User: The target is a GAF domain-containing protein from Thermoactinomycetaceae.

Target sequence: MRKTDLLDELRADIGVVSDRLEREVYSLYRFVIQTLHARVAGYRYVGIYLTSPGIFRCFFRAGNSTLSPVVRFGEGYFSLTAARGNVVREQVSGCTEVYVPFYRGHHLVGVIVVISDAPDIIDDEDIALFCELASLFETKVEGCNS

Starting minibinder: GVEELLRMLRDLKDYLEKMLEKTDYKRKYYRERGDSGAEYYDEKYNYVEQIIRIVEELIEILEANPDDEYIVRKVEFRLYQLMDFAEQMQ

The two are predicted to dock like this:
């Protein structure tokens, strides 16, 4: 299957599940993480970190990384993506790490993290999908009113 | 308005500069003692410095485009995001 077709299939499948999970934003997070990691070869790690006072805490993950389950504000790429308010893509030890923030209004809710097996796995198509997923999450958290 | 937005951006910059001074003191303190805490404060210092540069850019953009409602709205949104983020870092 071509990568473009795979990513389009993921959009469709995630959309269907999102529509079913009306007020279950955490279930949507888990489904997205599991689905991305299971369906895309080369996504070594997929995770979502949620904010708490002063920290980012891993909510759910699939695959392997060296990321701490708790990261303080002022550390690493979690803080960088939050400060920029935009996606961060970095090459780390021959892998691509991507961090995408999502918000409720101006308040940071969390960060999507995807780490590849190799430097050329993740390109602009993948980044576009991750940004679309962040936007979907923003819609869901806005609807939940807290 | 734009005048209030500029005041808020400058206040945030001043707050972050104070945070940078405190972070600079802490990183030097731990470095002099060979304490591993220095790594955390080195990273925080670099990070706070980057946020200050972002705030400076927002001030410049706003001053150059005070009548552009799209730019003003975008700067305002970024300001509130950065204020929330700065509060988390203290």
């Amino acid at each position: 299957m071509r990568k473009t077709d795979l990513l389009d299939e993921l959009r469709a499948d995630i959309g269907v599940v999102s529509d079913r999970l009306e007020r279950e934003v955490y279930s949507l997070y888990r489904f997205v993480i599991q689905t991305l990691h299971a369906r895309v070869a080369g996504y070594r790690y997929v995770g979502i970190y949620l904010t708490s006072p002063g920290i980012f805490r891993c909510f759910f993950r699939a695959g392997n990384s060296t990321l701490s389950p708790v990261v303080r504000f002022g550390e690493g790429y979690f803080s960088l993506t939050a400060a920029r308010g935009n996606v961060v893509r970095e090459q780390v030890s021959g892998c691509t790490e991507v961090y995408v923030p999502f918000y409720r209004g101006h308040h940071l809710v969390g960060v999507i993290v995807v780490i590849s097996d190799a430097p050329d796995i993740i390109d602009d198509e993948d980044i576009a999908l991750f940004c679309e997923l962040a936007s979907l999450f923003e819609t869901k958290v806005e609807g939940c009113n807290s | 308005g734009v005048e209030e937005l500029l005041r808020m951006l400058r206040d945030l910059k001043d707050y972050l500069e104070k945070m940078l001074e405190k972070t600079d003191y802490k990183r030097k303190y731990y470095r002099e003692r060979g304490d591993s805490g220095a790594e955390y404060y080195d990273e925080k210092y670099n990070y706070v410095e980057q946020i200050i540069r972002i705030v400076e850019e927002l001030i410049e953009i706003l001053e150059a485009n005070p009548d552009d409602e799209y730019i003003v709205r975008k700067v305002e949104f970024r300001l509130y995001q950065l204020m929330d983020f700065a509060e988390q870092m203290q």

Expert: Every structure here, and every verdict on whether binding rises, falls or holds, is computed rather than measured.

User: How does Y40F in the binder affect the thermodynamic favourability of binding?

Expert: It is predicted to go down. Tyr40, on the binder's second helix, rests against the target's Arg72 and Glu75, while the mutant cannot be placed reliably on the target. Phenylalanine lacks only the hydroxyl, and these contacts don't explain why that matters.

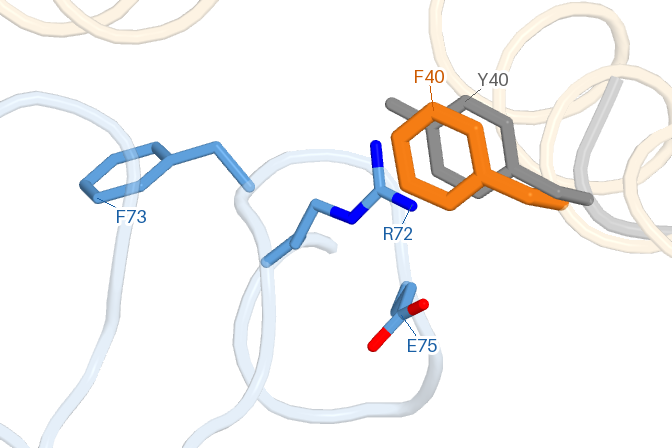
Y40F, with the old side chain gray, the new one orange, and target residues Arg72, Phe73 and Glu75 blue. Here and below, any dashes link polar atoms that lie close in one sampled model; the description keeps to bonds found in a majority of the models.

User: Tell me what R78E does to affinity.

Expert: It lowers predicted affinity. Arg78, on the binder's third helix, hydrogen-bonds to the backbone of target Ala83. Glutamate cannot donate such a bond, which may be why the mutant's binding mode is uncertain.

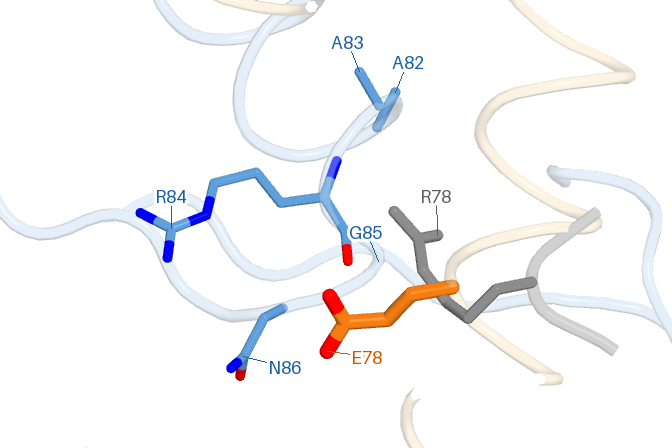
R78E beside target Ala83 and Arg84.

User: Is Y80S likely to harm binding?

Expert: Yes, it is expected to. The binder's Tyr80, also on helix 3, lies against His106 in a target loop. Serine is probably too small to replace that ring contact, and no dependable complex emerges.

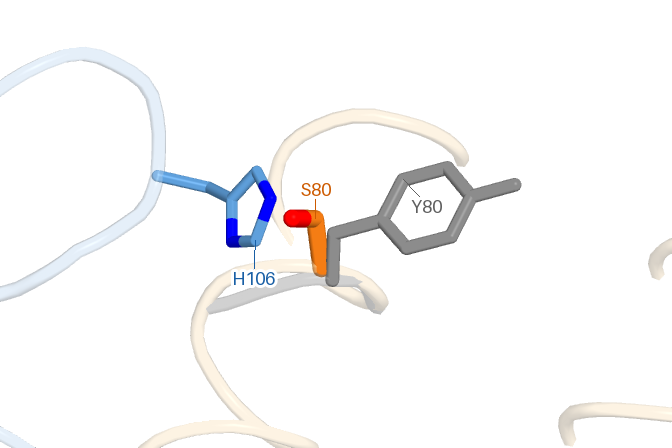
Y80S overlaid on the incumbent's pose, beside target His106.

User: Would the Q81I mutant bind less well than the incumbent?

Expert: Yes, less well in the prediction. The binder's Gln81 packs against target Tyr103 and His106; with isoleucine, the docking becomes unclear. A side chain branched so near the backbone may fit poorly against those rings.

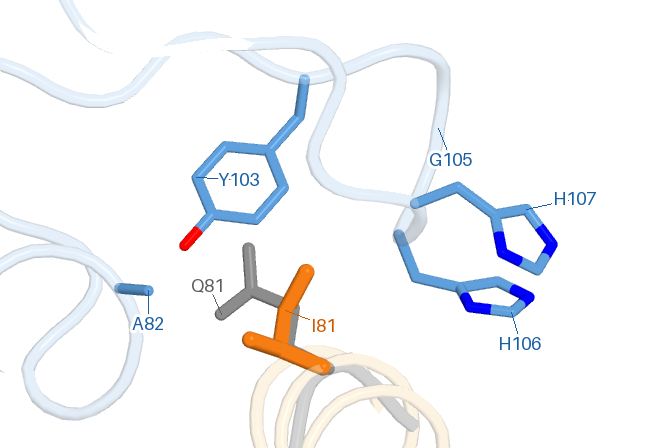
Q81I overlaid on the incumbent's pose, with target Tyr103 and His106.

User: How does R78Y affect the favourability of binding?

Expert: Computed favourability falls. No convincing arrangement replaces the one in which Arg78 bonds to target Ala83. Tyrosine can donate a hydrogen bond, but its rigid ring may not aim it as flexible arginine does.

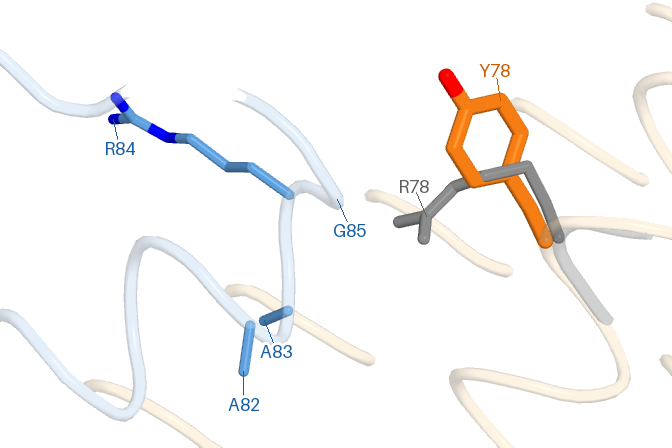
R78Y overlaid on the incumbent's pose, near target Ala82 through Gly85.

User: What does R78D do to affinity?

Expert: It lowers modelled affinity and leaves the binder's placement in doubt. Aspartate is short and a hydrogen-bond acceptor, so it seems a poor stand-in for arginine at the backbone of target Ala83.

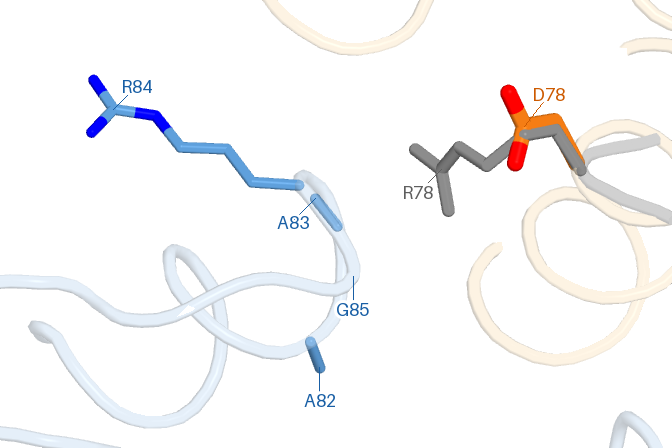
R78D overlaid on the incumbent's pose, near target Ala83 and Arg84.

User: Is Q88W likely to be harmful?

Expert: Yes, binding is predicted to suffer. Near the end of helix 3, the binder's Gln88 hydrogen-bonds to the backbone of target Gly54 and touches target Phe73. The mutant has no well-defined binding mode, perhaps because tryptophan is too bulky between these loops.

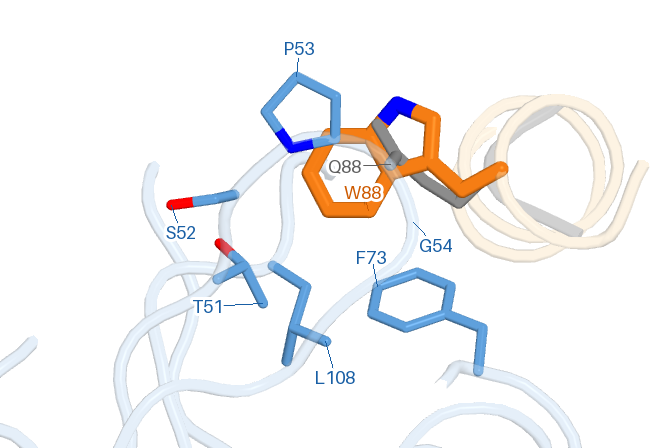
Q88W among target Pro53, Gly54, Phe73 and Leu108.

User: Would the G37E mutant bind less well than the incumbent?

Expert: No, it is predicted to bind far better. Gly37, on the binder's helix 2, makes no consistent target contact, whereas glutamate forms a salt bridge with target Arg72. The binder's Tyr40 and Lys44 also settle against target Gly74, with Lys44 adding a backbone-to-backbone hydrogen bond. The charge pair plausibly anchors the helix to this loop, and replacing glycine may steady the helix itself. This mutant replaces the starting design as incumbent.

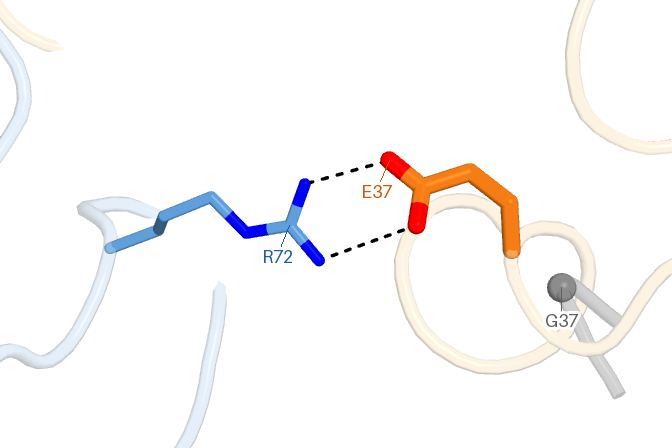
G37E beside target Arg72.

User: With Glu37 in place, how does R78Y affect the favourability of binding?

Expert: It drops sharply in the prediction. The binder's Arg78 now leans on target Arg84 as well as bonding to the Ala83 backbone. Tyrosine again leaves the complex unresolved, suggesting that the salt bridge cannot compensate for losing this arginine.

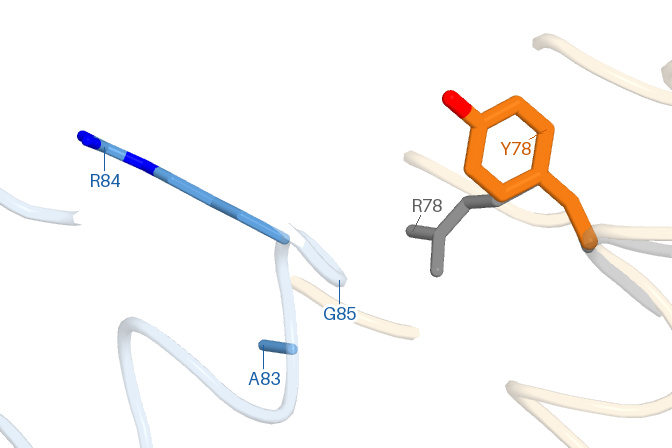
R78Y overlaid on the incumbent's pose, with target Ala83, Arg84 and Gly85.

User: Tell me what E43Y does to affinity.

Expert: It greatly lowers predicted affinity. On helix 2, the binder's Glu43 packs against target Glu75, despite their like charges, and hydrogen-bonds to the backbone of target Gly76. Tyrosine does neither and only grazes target Gly74, against which the binder's Tyr40 and Lys44 no longer pack. The large ring seems to disturb the fit along this loop.

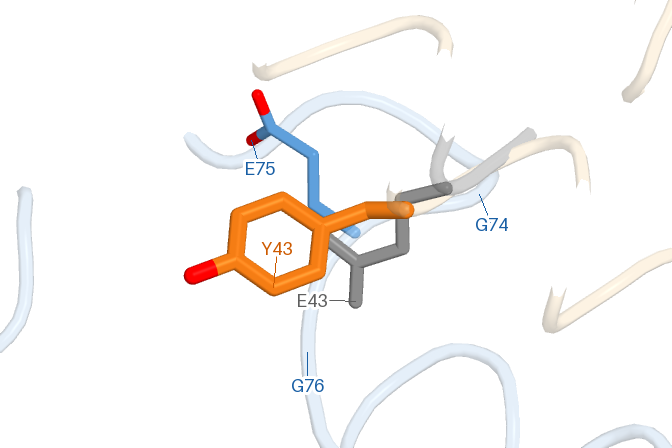
E43Y beside target Gly74, Glu75 and Gly76.

User: Is D84V likely to harm binding?

Expert: Yes, the expected harm is large. The binder's Asp84, on helix 3, hydrogen-bonds to target His107 and the backbone of target Leu108. Valine still touches His107 but makes neither bond, the likeliest cause. Elsewhere, binder Gln81 loses contact with target His106, while binder Met89 gains contact with target Gly74.

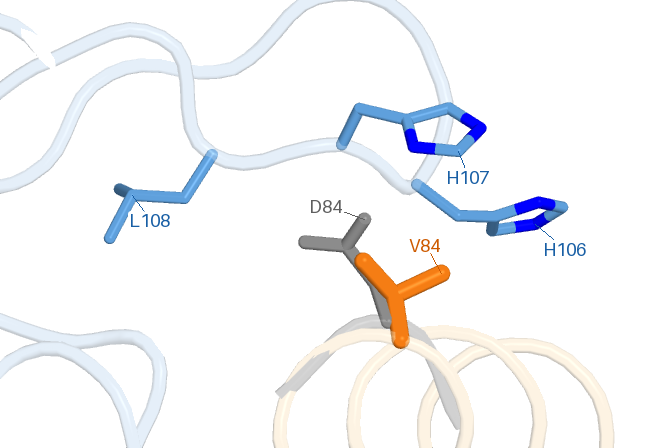
D84V with target His106, His107 and Leu108.

User: Would the E37R mutant bind less well than the incumbent?

Expert: Yes, far less well, as modelled. The glutamate paired with target Arg72 becomes another positive charge, presumably turning attraction into repulsion, and no trustworthy docking remains.

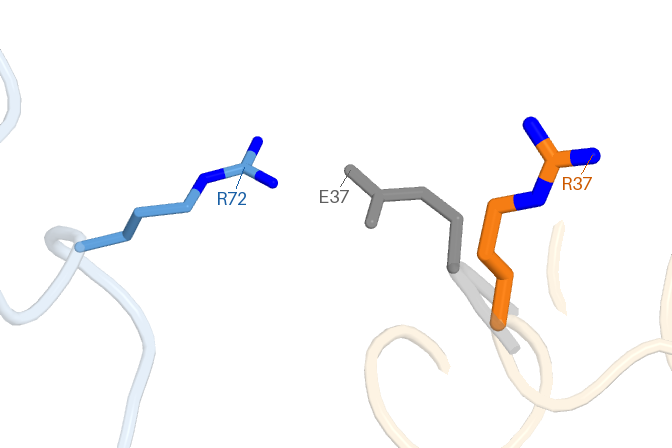
E37R beside target Arg72.

User: How does Y40E affect the favourability of binding?

Expert: Predicted favourability falls steeply. The binder's Tyr40 lies across target Arg72, Gly74 and Glu75 and hydrogen-bonds to the backbone of target Phe73. With glutamate, the binder's position is uncertain. Losing the ring and putting an acid near Glu75 could both contribute.

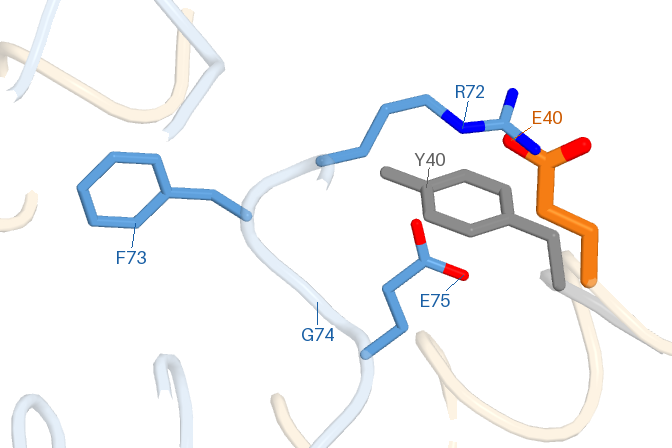
Y40E overlaid on the incumbent's pose, along target Arg72 through Glu75.

User: What does Y47L do to affinity?

Expert: It raises predicted affinity. On helix 2, the binder's Tyr47 contacts target Gly74, Glu75, Ser79 and Leu80, and hydrogen-bonds to the target backbone at Gly76 and Leu80. Leucine gives up those bonds and the Glu75 contact but keeps the other packing, and binder Met89 comes to touch Gly74. A smaller nonpolar side chain may sit more comfortably where the target's loop meets its helix. The incumbent now carries G37E and Y47L.

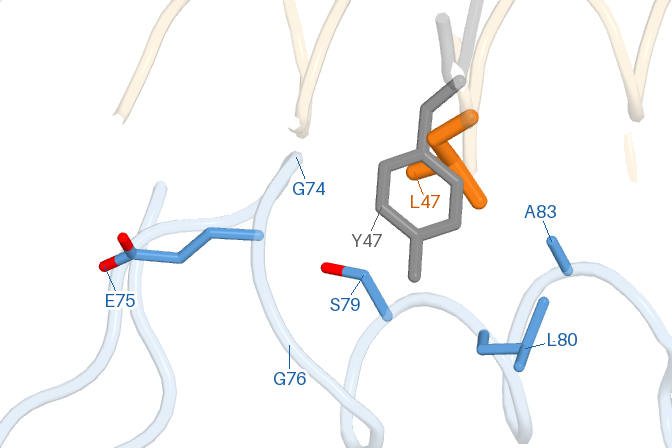
Y47L with target Gly74, Glu75, Ser79 and Leu80.

User: Is Y40F likely to be harmful in this incumbent?

Expert: No, it is predicted to be about neutral. Phenylalanine keeps the packing against target Arg72, Gly74 and Glu75, and rests on target Phe73 instead of bonding to its backbone. The ring appears sufficient here, although the same substitution hurt the starting design, so its effect depends on the surrounding sequence.

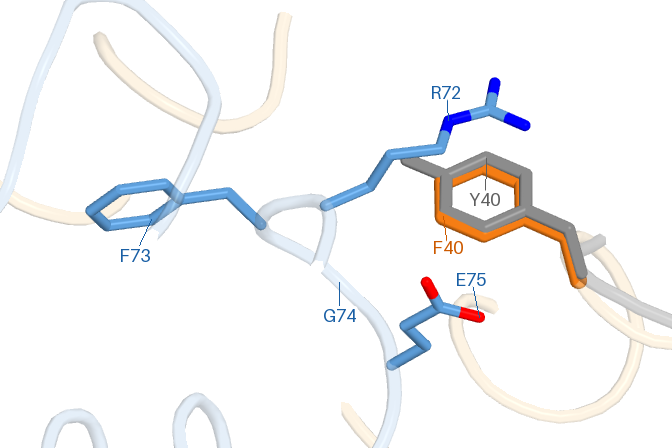
Y40F along target Arg72, Phe73, Gly74 and Glu75.

User: Would the E43Q mutant bind less well than the incumbent?

Expert: No, it is expected to bind about as well. Glutamine preserves the packing against target Glu75 and the bond to the backbone of target Gly76. Removing the like charge brings no clear gain, suggesting that shape and hydrogen bonding matter more here. The incumbent stays.

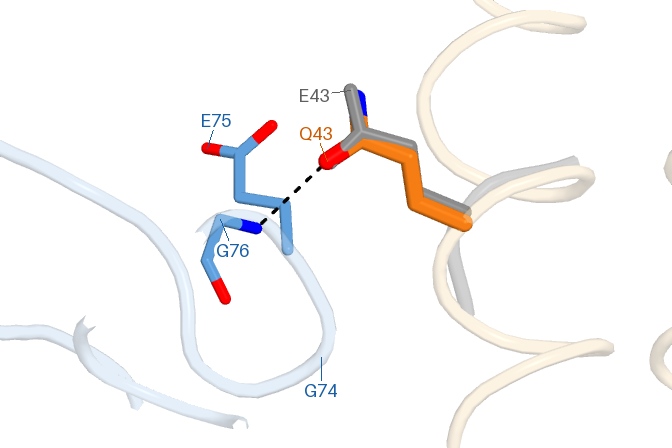
E43Q beside target Gly74, Glu75 and Gly76.

User: Which design is best overall?

Expert: The one carrying G37E and Y47L. It is predicted to bind far better than the start, with a confidently modelled interface.

Its sequence: GVEELLRMLRDLKDYLEKMLEKTDYKRKYYRERGDSEAEYYDEKYNLVEQIIRIVEELIEILEANPDDEYIVRKVEFRLYQLMDFAEQMQ

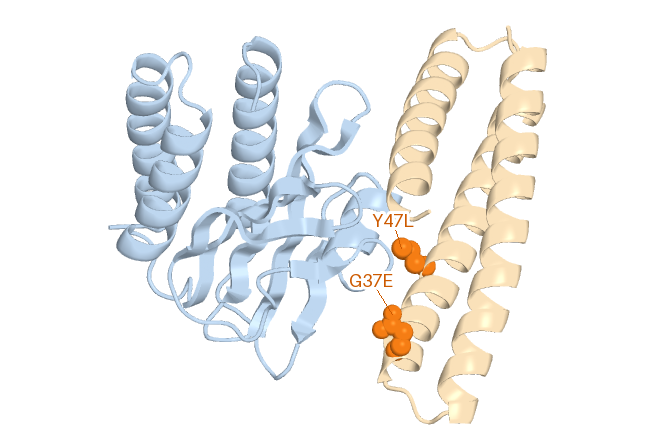
The final complex, with the target pale blue, the binder pale orange, and the G37E and Y47L side chains as orange spheres.

User: What does this target want from a binder?

Expert: On the binder's helix 2, the predictions favour glutamate at 37 to pair with target Arg72, and an aromatic ring at 40 to cover the same loop. They favour glutamate or glutamine at 43 for the target's Gly76 backbone, and leucine over tyrosine at 47, against target Ser79 and Leu80.

On helix 3, they favour keeping Arg78, Asp84 and Gln88, which hydrogen-bond to target Ala83, His107 and Gly54 respectively, along with Tyr80 and Gln81 against target His106. The binder's Phe85 and Met89 add nonpolar packing on target Phe73, though no mutant tests them.

The predictions argue against a positive charge at 37, an acid at 40, an acid or tyrosine at 78, bulky rings at 43 or 88, serine at 80, and branched nonpolar side chains at 81 or 84.